# Side-chain swaps in a minibinder against von Willebrand factor A domain-containing protein 5A

The target was von Willebrand factor A domain-containing protein 5A from *Schistocephalus solidus*.

Target sequence (possibly a single domain): MDVAGNEETPKDILVSVAELQNLKGFWKLEAKLAALLDCQLDKLISSKPKKPTELEDAVWATALVVAFLKTKFADRRLEWQLMAKKAQAWLAGRLTAESSVDEVINEAAAVLVATSGPMKQKK

Starting minibinder: SEEEEEEEEERMERLSKYIAIKIIRIARRIRRMLRSGSAESSEEIEKILKELDLLAELYLRDPEEDQ

Predicted starting complex, target first:
């Protein structure tokens, strides 16, 4: 088993997420983000909701980040809650009346569970 | 000009990221103070909360309102 360490140790994940956030509050659906979420980019792209209307890539990426923060960093909410607030305000301005911010974030949370690797183990 | 607008947007992007990171660090400091039972003075705590309020206001502000 290789425990050569954690290449993310020098930098906090939340800091890295903040560094990728656009001024308006969104994230791009890109390889850098997928790496932070510990997901394959092509799986995040293919999981994007298409009903009732196909979401914009940035809308989906932003929902994925908010879901990631809520599910993985619940114990550090004070650190990220303003970042998530800005993101959710941006989402509200991009979504139609047929979609709610909470619904899209919940869908993203389900995708993160399904696409995140199971327990890391090498045997 | 379009060049000046792009440079200003890039500057605002860097500022927004800096503020977000500073908020993360302040929130982490507050959590440590609460867990350790630190004997911070009420004056020091109030200063930290006021700094956080200002950063939050700047961070959440609509860029268009900077006019």
């Amino acid at each position: 088993m290789d425990v050569a360490g954690n290449e993310e140790t020098p930098k906090d994940i939340l800091v890295s997420v903040a560094e990728l956030q656009n001024l308006k509050g969104f994230w791009k659906l890109e390889a850098k983000l997928a790496a932070l979420l510990d997901c394959q980019l092509d799986k995040l792209i293919s999981s994007k909701p298409k009903k009732p209307t196909e979401l914009e890539d940035a809308v989906w990426a932003t929902a994925l980040v908010v879901a990631f923060l809520k599910t993985k960093f619940a114990d550090r909410r004070l650190e990220w809650q303003l970042m998530a607030k800005k993101a959710q305000a941006w989402l509200a301005g991009r979504l139609t009346a047929e979609s709610s911010v909470d619904e899209v974030i919940n869908e993203a949370a389900a995708v993160l569970v399904a696409t995140s690797g199971p327990m890391k183990q090498k045997k | 000009s379009e060049e000046e607008e792009e440079e200003e947007e890039e500057r605002m992007e860097r500022l927004s990221k800096y503020i977000a990171i500073k908020i993360i660090r302040i929130a982490r400091r507050i959590r440590r103070m609460l867990r350790s039972g630190s004997a911070e003075s009420s004056e020091e705590i109030e200063k930290i909360l006021k700094e956080l309020d200002l950063l939050a206001e700047l961070y959440l502000r609509d860029p268009e309102e900077d006019q």

All complexes were modelled, so the structures and binding outcomes are predictions, not measurements.

## Ile24Thr/Arg28Lys

When Ile24Thr/Arg28Lys was present, the binder's predicted hold loosened greatly against the starting design, which remained the current lead. On the binder's first helix, Ile24 had rested against target Leu14, Val15 and Glu79, while Arg28 had formed salt bridges with target Asp12 and Glu79. The candidate could not be placed reliably. Threonine offers less hydrophobic surface and lysine lacks arginine's broad charged head, so either could have been responsible.

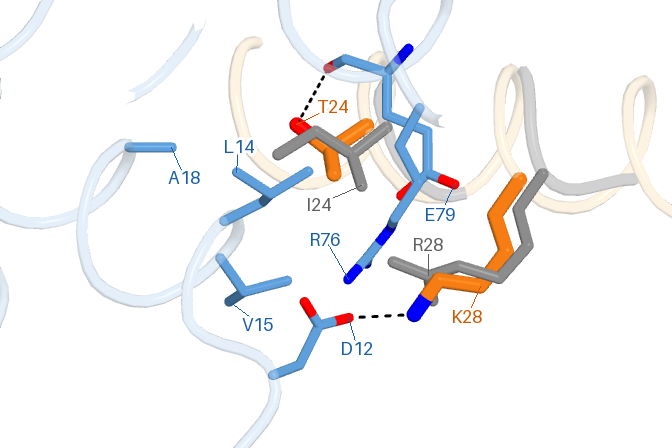
Arg28Lys and Ile24Thr near target Asp12, Leu14, Val15 and Glu79, with old side chains gray, new ones orange and target residues blue. In every panel, a dashed line is a polar contact in that particular model; the discussion ignores those that don't recur across predictions.

## Ile23Arg/Arg28Glu

The Ile23Arg/Arg28Glu mutant was classed as sharply reducing predicted affinity and was dropped. No dependable binding arrangement emerged. Binder Ile23 had made hydrophobic contact with target Leu82, a role less suited to arginine. Reversing the charge at binder position 28 may also have turned attraction to target Asp12 and Glu79 into repulsion.

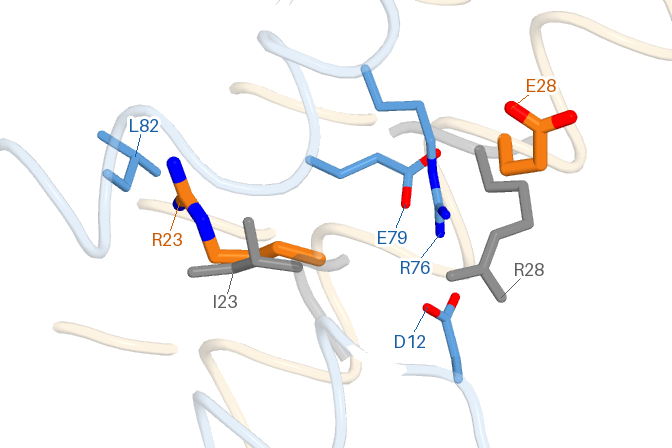
Arg28Glu and Ile23Arg overlaid on the earlier pose, with target Asp12, Arg76, Glu79 and Leu82.

## Ile24Lys/Tyr59Phe

The binder was altered by Ile24Lys/Tyr59Phe. Its modelled grip became far looser, and the current lead stood. Tyr59, on the binder's second helix, had hydrogen-bonded to target Gln21 and lain against Leu82, Met83 and Lys86. Phenylalanine lacks that hydroxyl, while Lys24 put charge where the binder had met target Leu14 and Val15. The resulting complex was too uncertain to separate these effects.

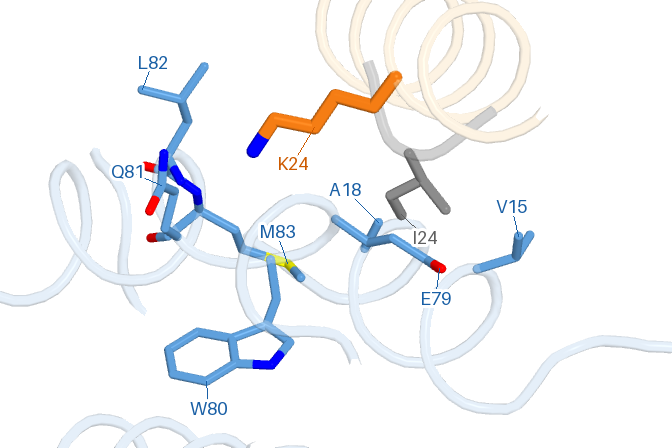
Ile24Lys superposed on the earlier pose, among target Val15, Ala18, Glu79 and Met83.

## Lys17Leu/Leu60Tyr

With Lys17Leu/Leu60Tyr in place, predicted binding was much weaker than for the current lead, and neither swap was kept. Binder Lys17, on the first helix, had donated a hydrogen bond to the backbone of target Glu19, which a leucine side chain cannot do. Binder Leu60, on the second, had leaned on target Lys85 and Lys86, where tyrosine may have been too bulky. There was no trustworthy pose to check either idea against.

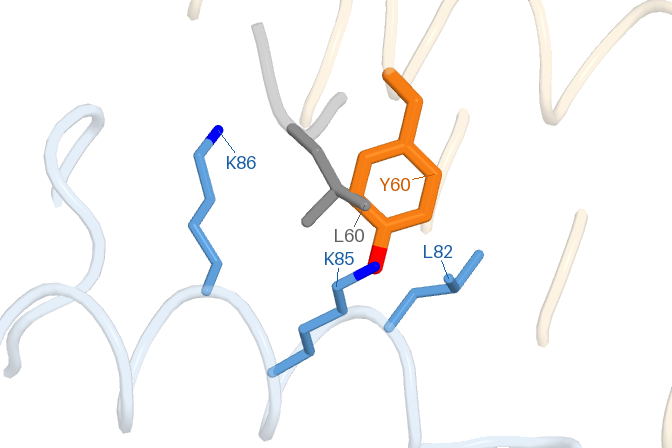
Leu60Tyr beside target Leu82, Lys85 and Lys86.

## Lys17Arg/Ala27Asp

In the Lys17Arg/Ala27Asp variant, the computed interaction was weakened, so the candidate was set aside. Binder Arg17 still touched target Glu19 but lost the hydrogen bond to its backbone. Further along the first helix, binder Asp27 sat against target Leu78 and Glu79, as alanine had. The missing bond or the carboxylate next to a hydrophobe and another acid could explain the decline.

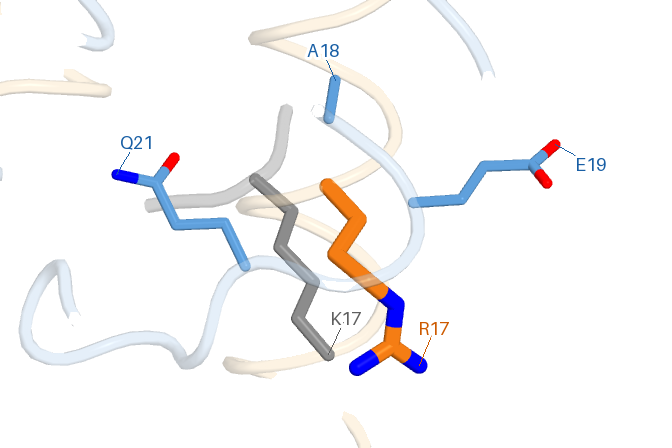
Lys17Arg with target Ala18, Glu19 and Gln21.

## Ile24Lys/Arg28Tyr

Provided Ile24Lys/Arg28Tyr was present, the binder's hold was expected to loosen severely. The candidate had no convincing docked position and was discarded. Tyrosine could not replace the salt bridges from binder Arg28 to target Asp12 and Glu79, and lysine again brought charge to a largely hydrophobic contact. Either or both may have mattered.

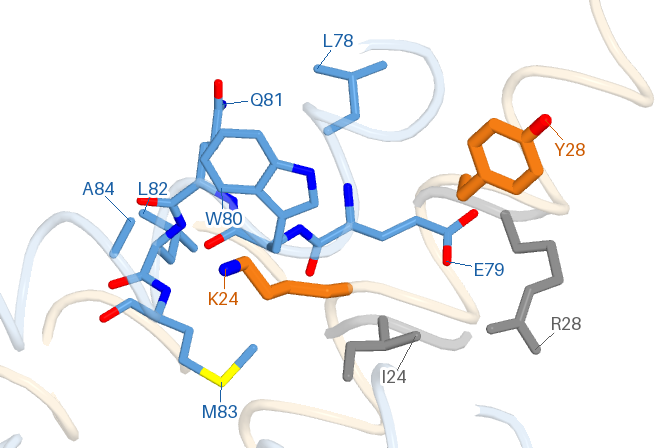
Arg28Tyr and Ile24Lys laid over the earlier pose, near target Leu78, Glu79, Leu82 and Met83.

## Tyr59Phe/Glu65Met

The Tyr59Phe/Glu65Met mutant was predicted to be affinity-enhancing and became the current lead. Binder Phe59 gave up the hydrogen bond to target Gln21 but kept its packing against Leu82, Met83 and Lys86, along with the bond from its own backbone to Lys86. Binder position 65, in a loop, had no lasting target contact before or after.

The hydroxyl thus appeared dispensable, which pointed to Lys24 as the problem in Ile24Lys/Tyr59Phe. A less polar ring may have suited this patch, but the gain could not be assigned to either swap alone.

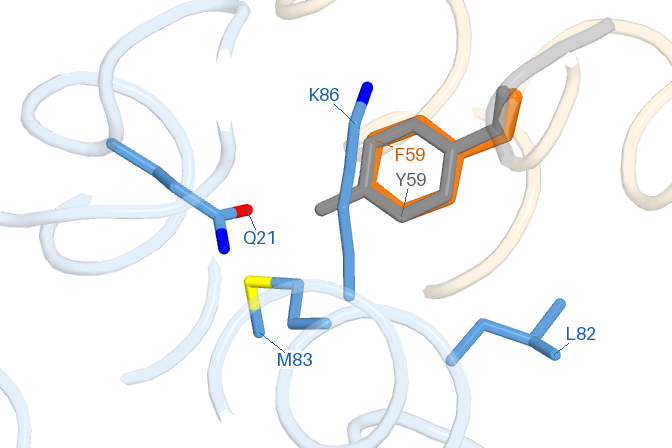
Tyr59Phe among target Gln21, Leu82, Met83 and Lys86.

## Arg31Lys/Leu54Arg

Altering the binder by Arg31Lys/Leu54Arg left its predicted grip about as it was, and the swaps were not carried forward. Binder Arg31, on the first helix, had paired with target Glu79 while lying against the like-charged Arg76. Lysine only grazed those residues and target Asp75, so lost attraction and eased repulsion may have cancelled. Position 54, on the binder's second helix, made no consistent contact in either form.

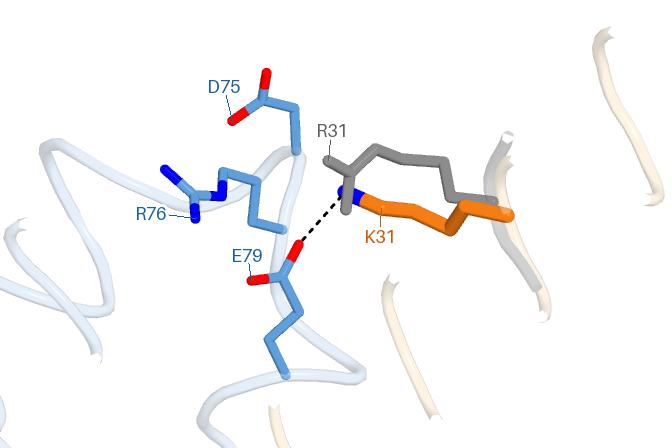
Arg31Lys near target Asp75, Arg76 and Glu79.

## Ala27Lys/Leu60Ala

With Ala27Lys/Leu60Ala in place, modelled binding fell far below that of the current lead, which was retained. No reliable complex formed in the model. Binder Ala27 had fitted against target Leu78 and Glu79, and lysine may have been too long there despite its complementary charge. Alanine at binder position 60 also removed most of the side chain that had met target Lys85 and Lys86.

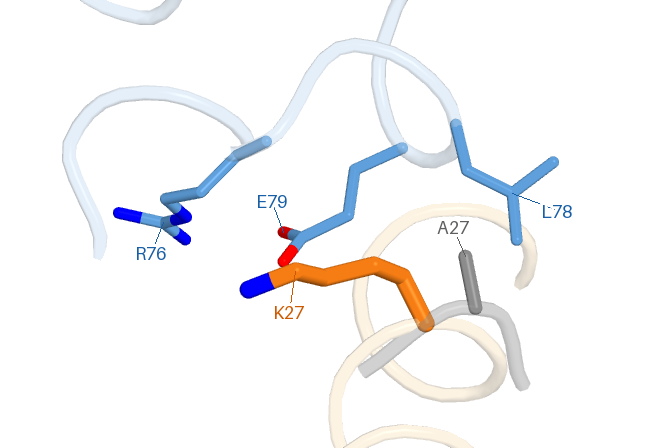
Ala27Lys overlaid on the earlier pose, with target Arg76, Leu78 and Glu79.

## Ile24Asn/Ile30Leu

In the Ile24Asn/Ile30Leu variant, the predicted interaction was greatly weakened. Its placement was uncertain, and it was dropped. Binder Ile30, on the first helix, had touched target Leu78, and leucine preserved its hydrophobic character. A polar amide facing target Leu14 and Val15 seemed the likelier cause, though Asn24 was not tested alone.

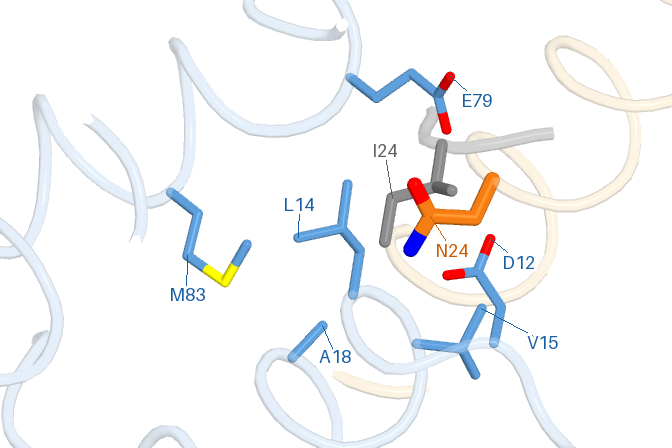
Ile24Asn surrounded by target Leu14, Val15, Ala18, Glu79 and Met83.

## Arg31Lys/Phe59Leu

Once Arg31Lys/Phe59Leu was introduced, the computed hold loosened drastically, and the current lead stayed. The model settled on no clear pose. Because Arg31Lys had been tolerated alongside Leu54Arg, suspicion fell on binder Leu59. Leucine is hydrophobic too, but it may not have covered target Leu82, Met83 and Lys86 as a broad aromatic ring did.

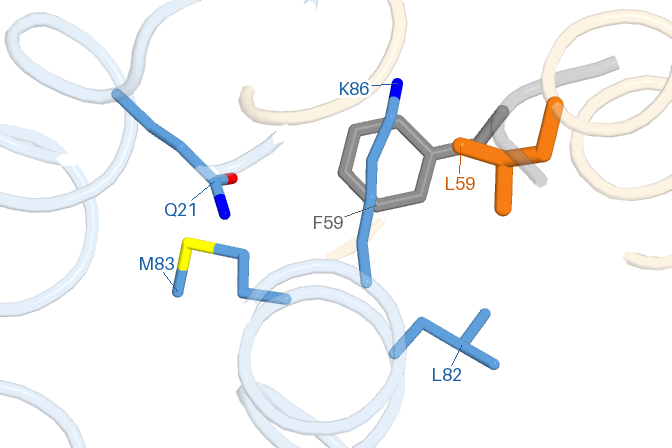
Phe59Leu superposed on the earlier pose, beside target Gln21, Leu82, Met83 and Lys86.

## Met12Asn/Arg25Phe

The prediction classed Met12Asn/Arg25Phe as affinity-enhancing, and both swaps joined Tyr59Phe/Glu65Met in the current lead. On the binder's first helix, Arg25 had made no persistent contact, whereas Phe25 settled against target Val15. Binder position 12 only brushed target Leu23 before and after, and neighbouring binder Glu13 stopped packing against target Asn22 while keeping its hydrogen bond. Extra hydrophobic cover over Val15 was a plausible source of the gain, although the swaps were never separated.

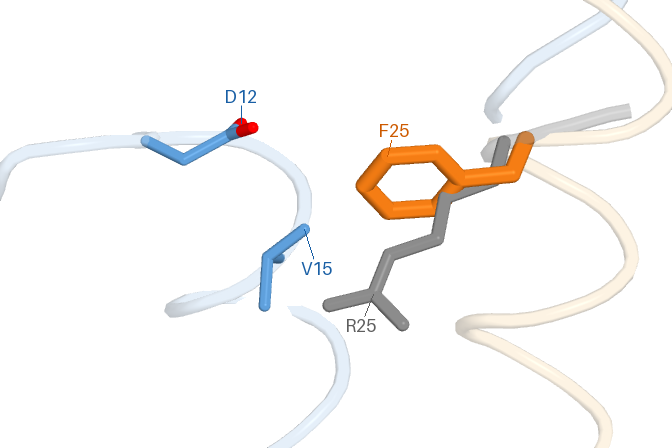
Arg25Phe with target Asp12 and Val15.

## Glu13Lys/Ile30Lys

The binder was changed by Glu13Lys/Ile30Lys. Its predicted grip loosened, and the pair was not adopted. Binder Glu13 had hydrogen-bonded to target Asn22 and the backbone of Leu23. Lysine, whose side chain cannot accept hydrogen bonds, retained only the packing against Leu23. Binder Lys30 also made just glancing contact with target Leu78, where isoleucine had packed, so either loss could have contributed.

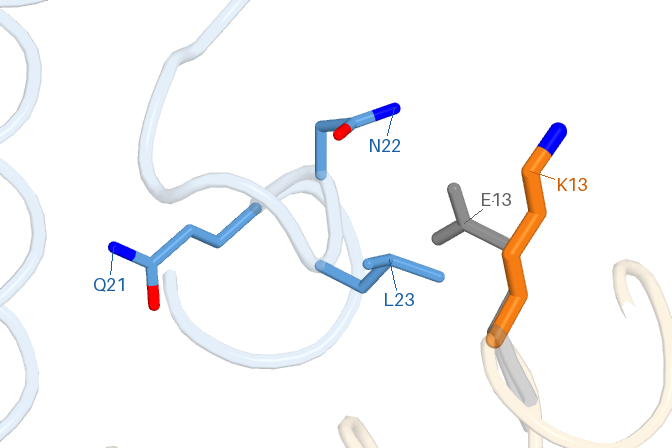
Glu13Lys beside target Gln21, Asn22 and Leu23.

## Glu13Ile/Ile24Met

With Glu13Ile/Ile24Met in place, binding was expected to be far weaker than for the current lead. The candidate lacked a credible pose and was discarded. Isoleucine at binder position 13 could not reproduce glutamate's hydrogen bonds to target Asn22 and Leu23. Methionine kept binder position 24 hydrophobic, but its longer, unbranched chain may have fitted target Leu14 and Val15 less well.

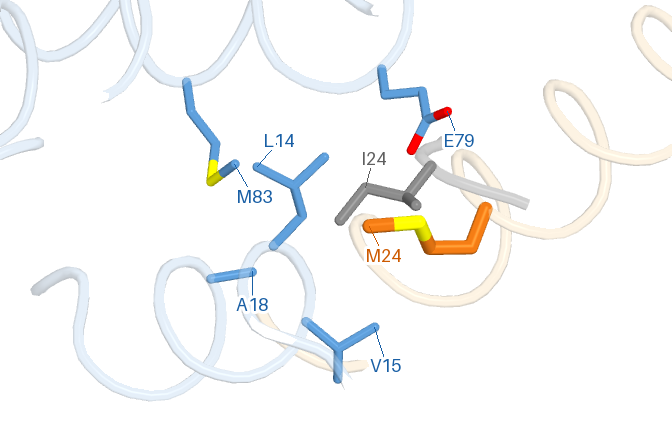
Ile24Met laid over the earlier pose, among target Leu14, Val15, Ala18, Glu79 and Met83.

## Glu13Leu/Leu60Phe

In the Glu13Leu/Leu60Phe variant, the modelled interaction was weakened, and neither swap was retained. Binder Leu13 lay against target Asn22 and Leu23 without the former hydrogen bonds. Binder Phe60 still met target Lys85 and Lys86 and newly reached Leu82, but binder Ala56 lost its own contact with Leu82. The larger ring may therefore have merely traded one contact for another.

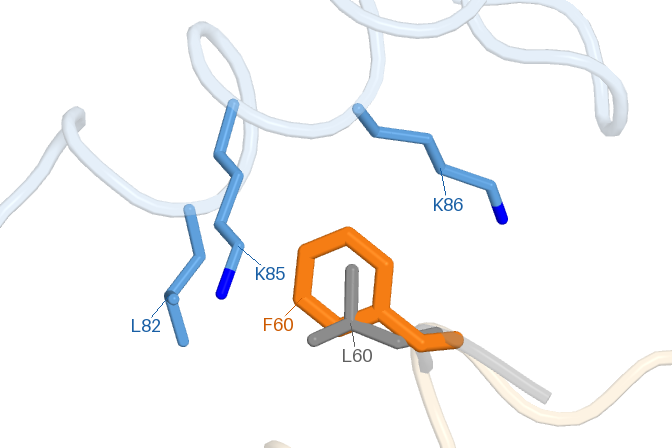
Leu60Phe with target Leu82, Lys85 and Lys86, the old binder overlaid on the new pose.

## Leu34Glu/Leu54Arg

When Leu34Glu/Leu54Arg was present, the predicted hold stayed about the same, and the current lead was kept. Neither binder position, 34 on the first helix or 54 on the second, engaged the target steadily before or after. Binder Arg31, however, gained a hydrogen bond to the backbone of target Asp75, lost its salt bridge with Glu79 and no longer lay close to Arg76's positive charge. These changes may have balanced out.

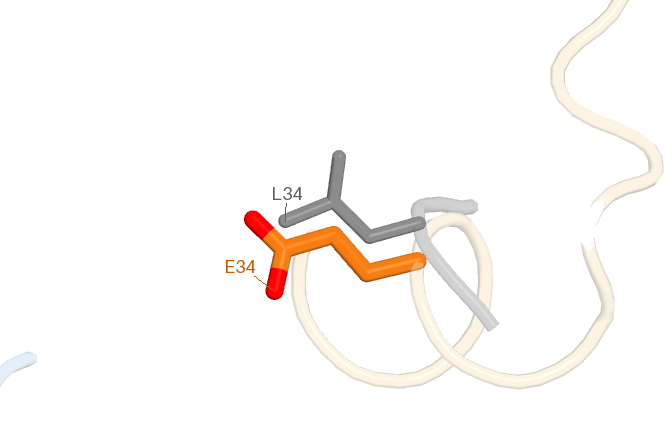
Leu34Glu, with no target residue near enough to be drawn.

## Met12Asn/Arg25Phe/Tyr59Phe/Glu65Met

The best design overall carried Met12Asn/Arg25Phe/Tyr59Phe/Glu65Met. It was predicted to bind far better than the starting minibinder, and its interface was modelled with confidence.

Final sequence: SEEEEEEEEERNERLSKYIAIKIIFIARRIRRMLRSGSAESSEEIEKILKELDLLAELFLRDPEMDQ

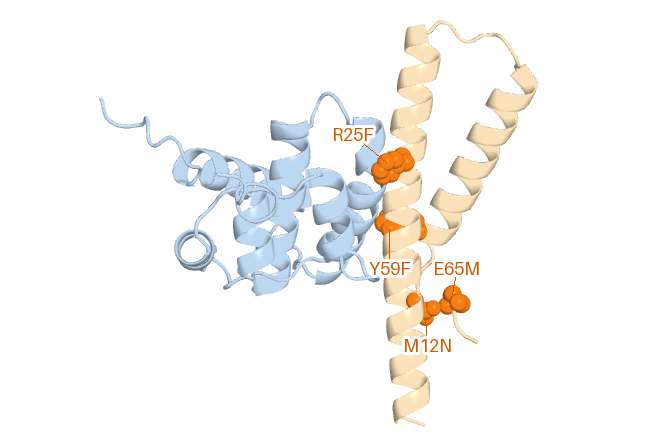
The whole final complex, with the target pale blue, the binder pale orange and side chains that differ from the start as orange spheres.

Because swaps came in pairs, preferences at single positions remained inferences. The predictions favored hydrophobic cover over the target's helices: binder Ile21, Ile24 and Phe25 around target Val15, a small Ala27 and nonpolar Ile30 at target Leu78, and Ile23 and Ala56 at target Leu82. They also favored an aromatic ring at binder position 59, with no need for a hydroxyl, and leucine at 60 against target Lys85 and Lys86.

Among polar contacts, they favored binder Glu13 bonding to the target's Asn22–Leu23 loop, binder Lys17 reaching the backbone of target Glu19, and binder Arg28 bridging target Asp12 and Glu79. Binder positions 12, 31, 34, 54 and 65 tolerated the swaps tried. The predictions argued against replacing binder Ile24, Arg28 or Leu60, putting charge at 23, 27 or 30, removing the ring at 59, and giving up the hydrogen bonds at 13 and 17.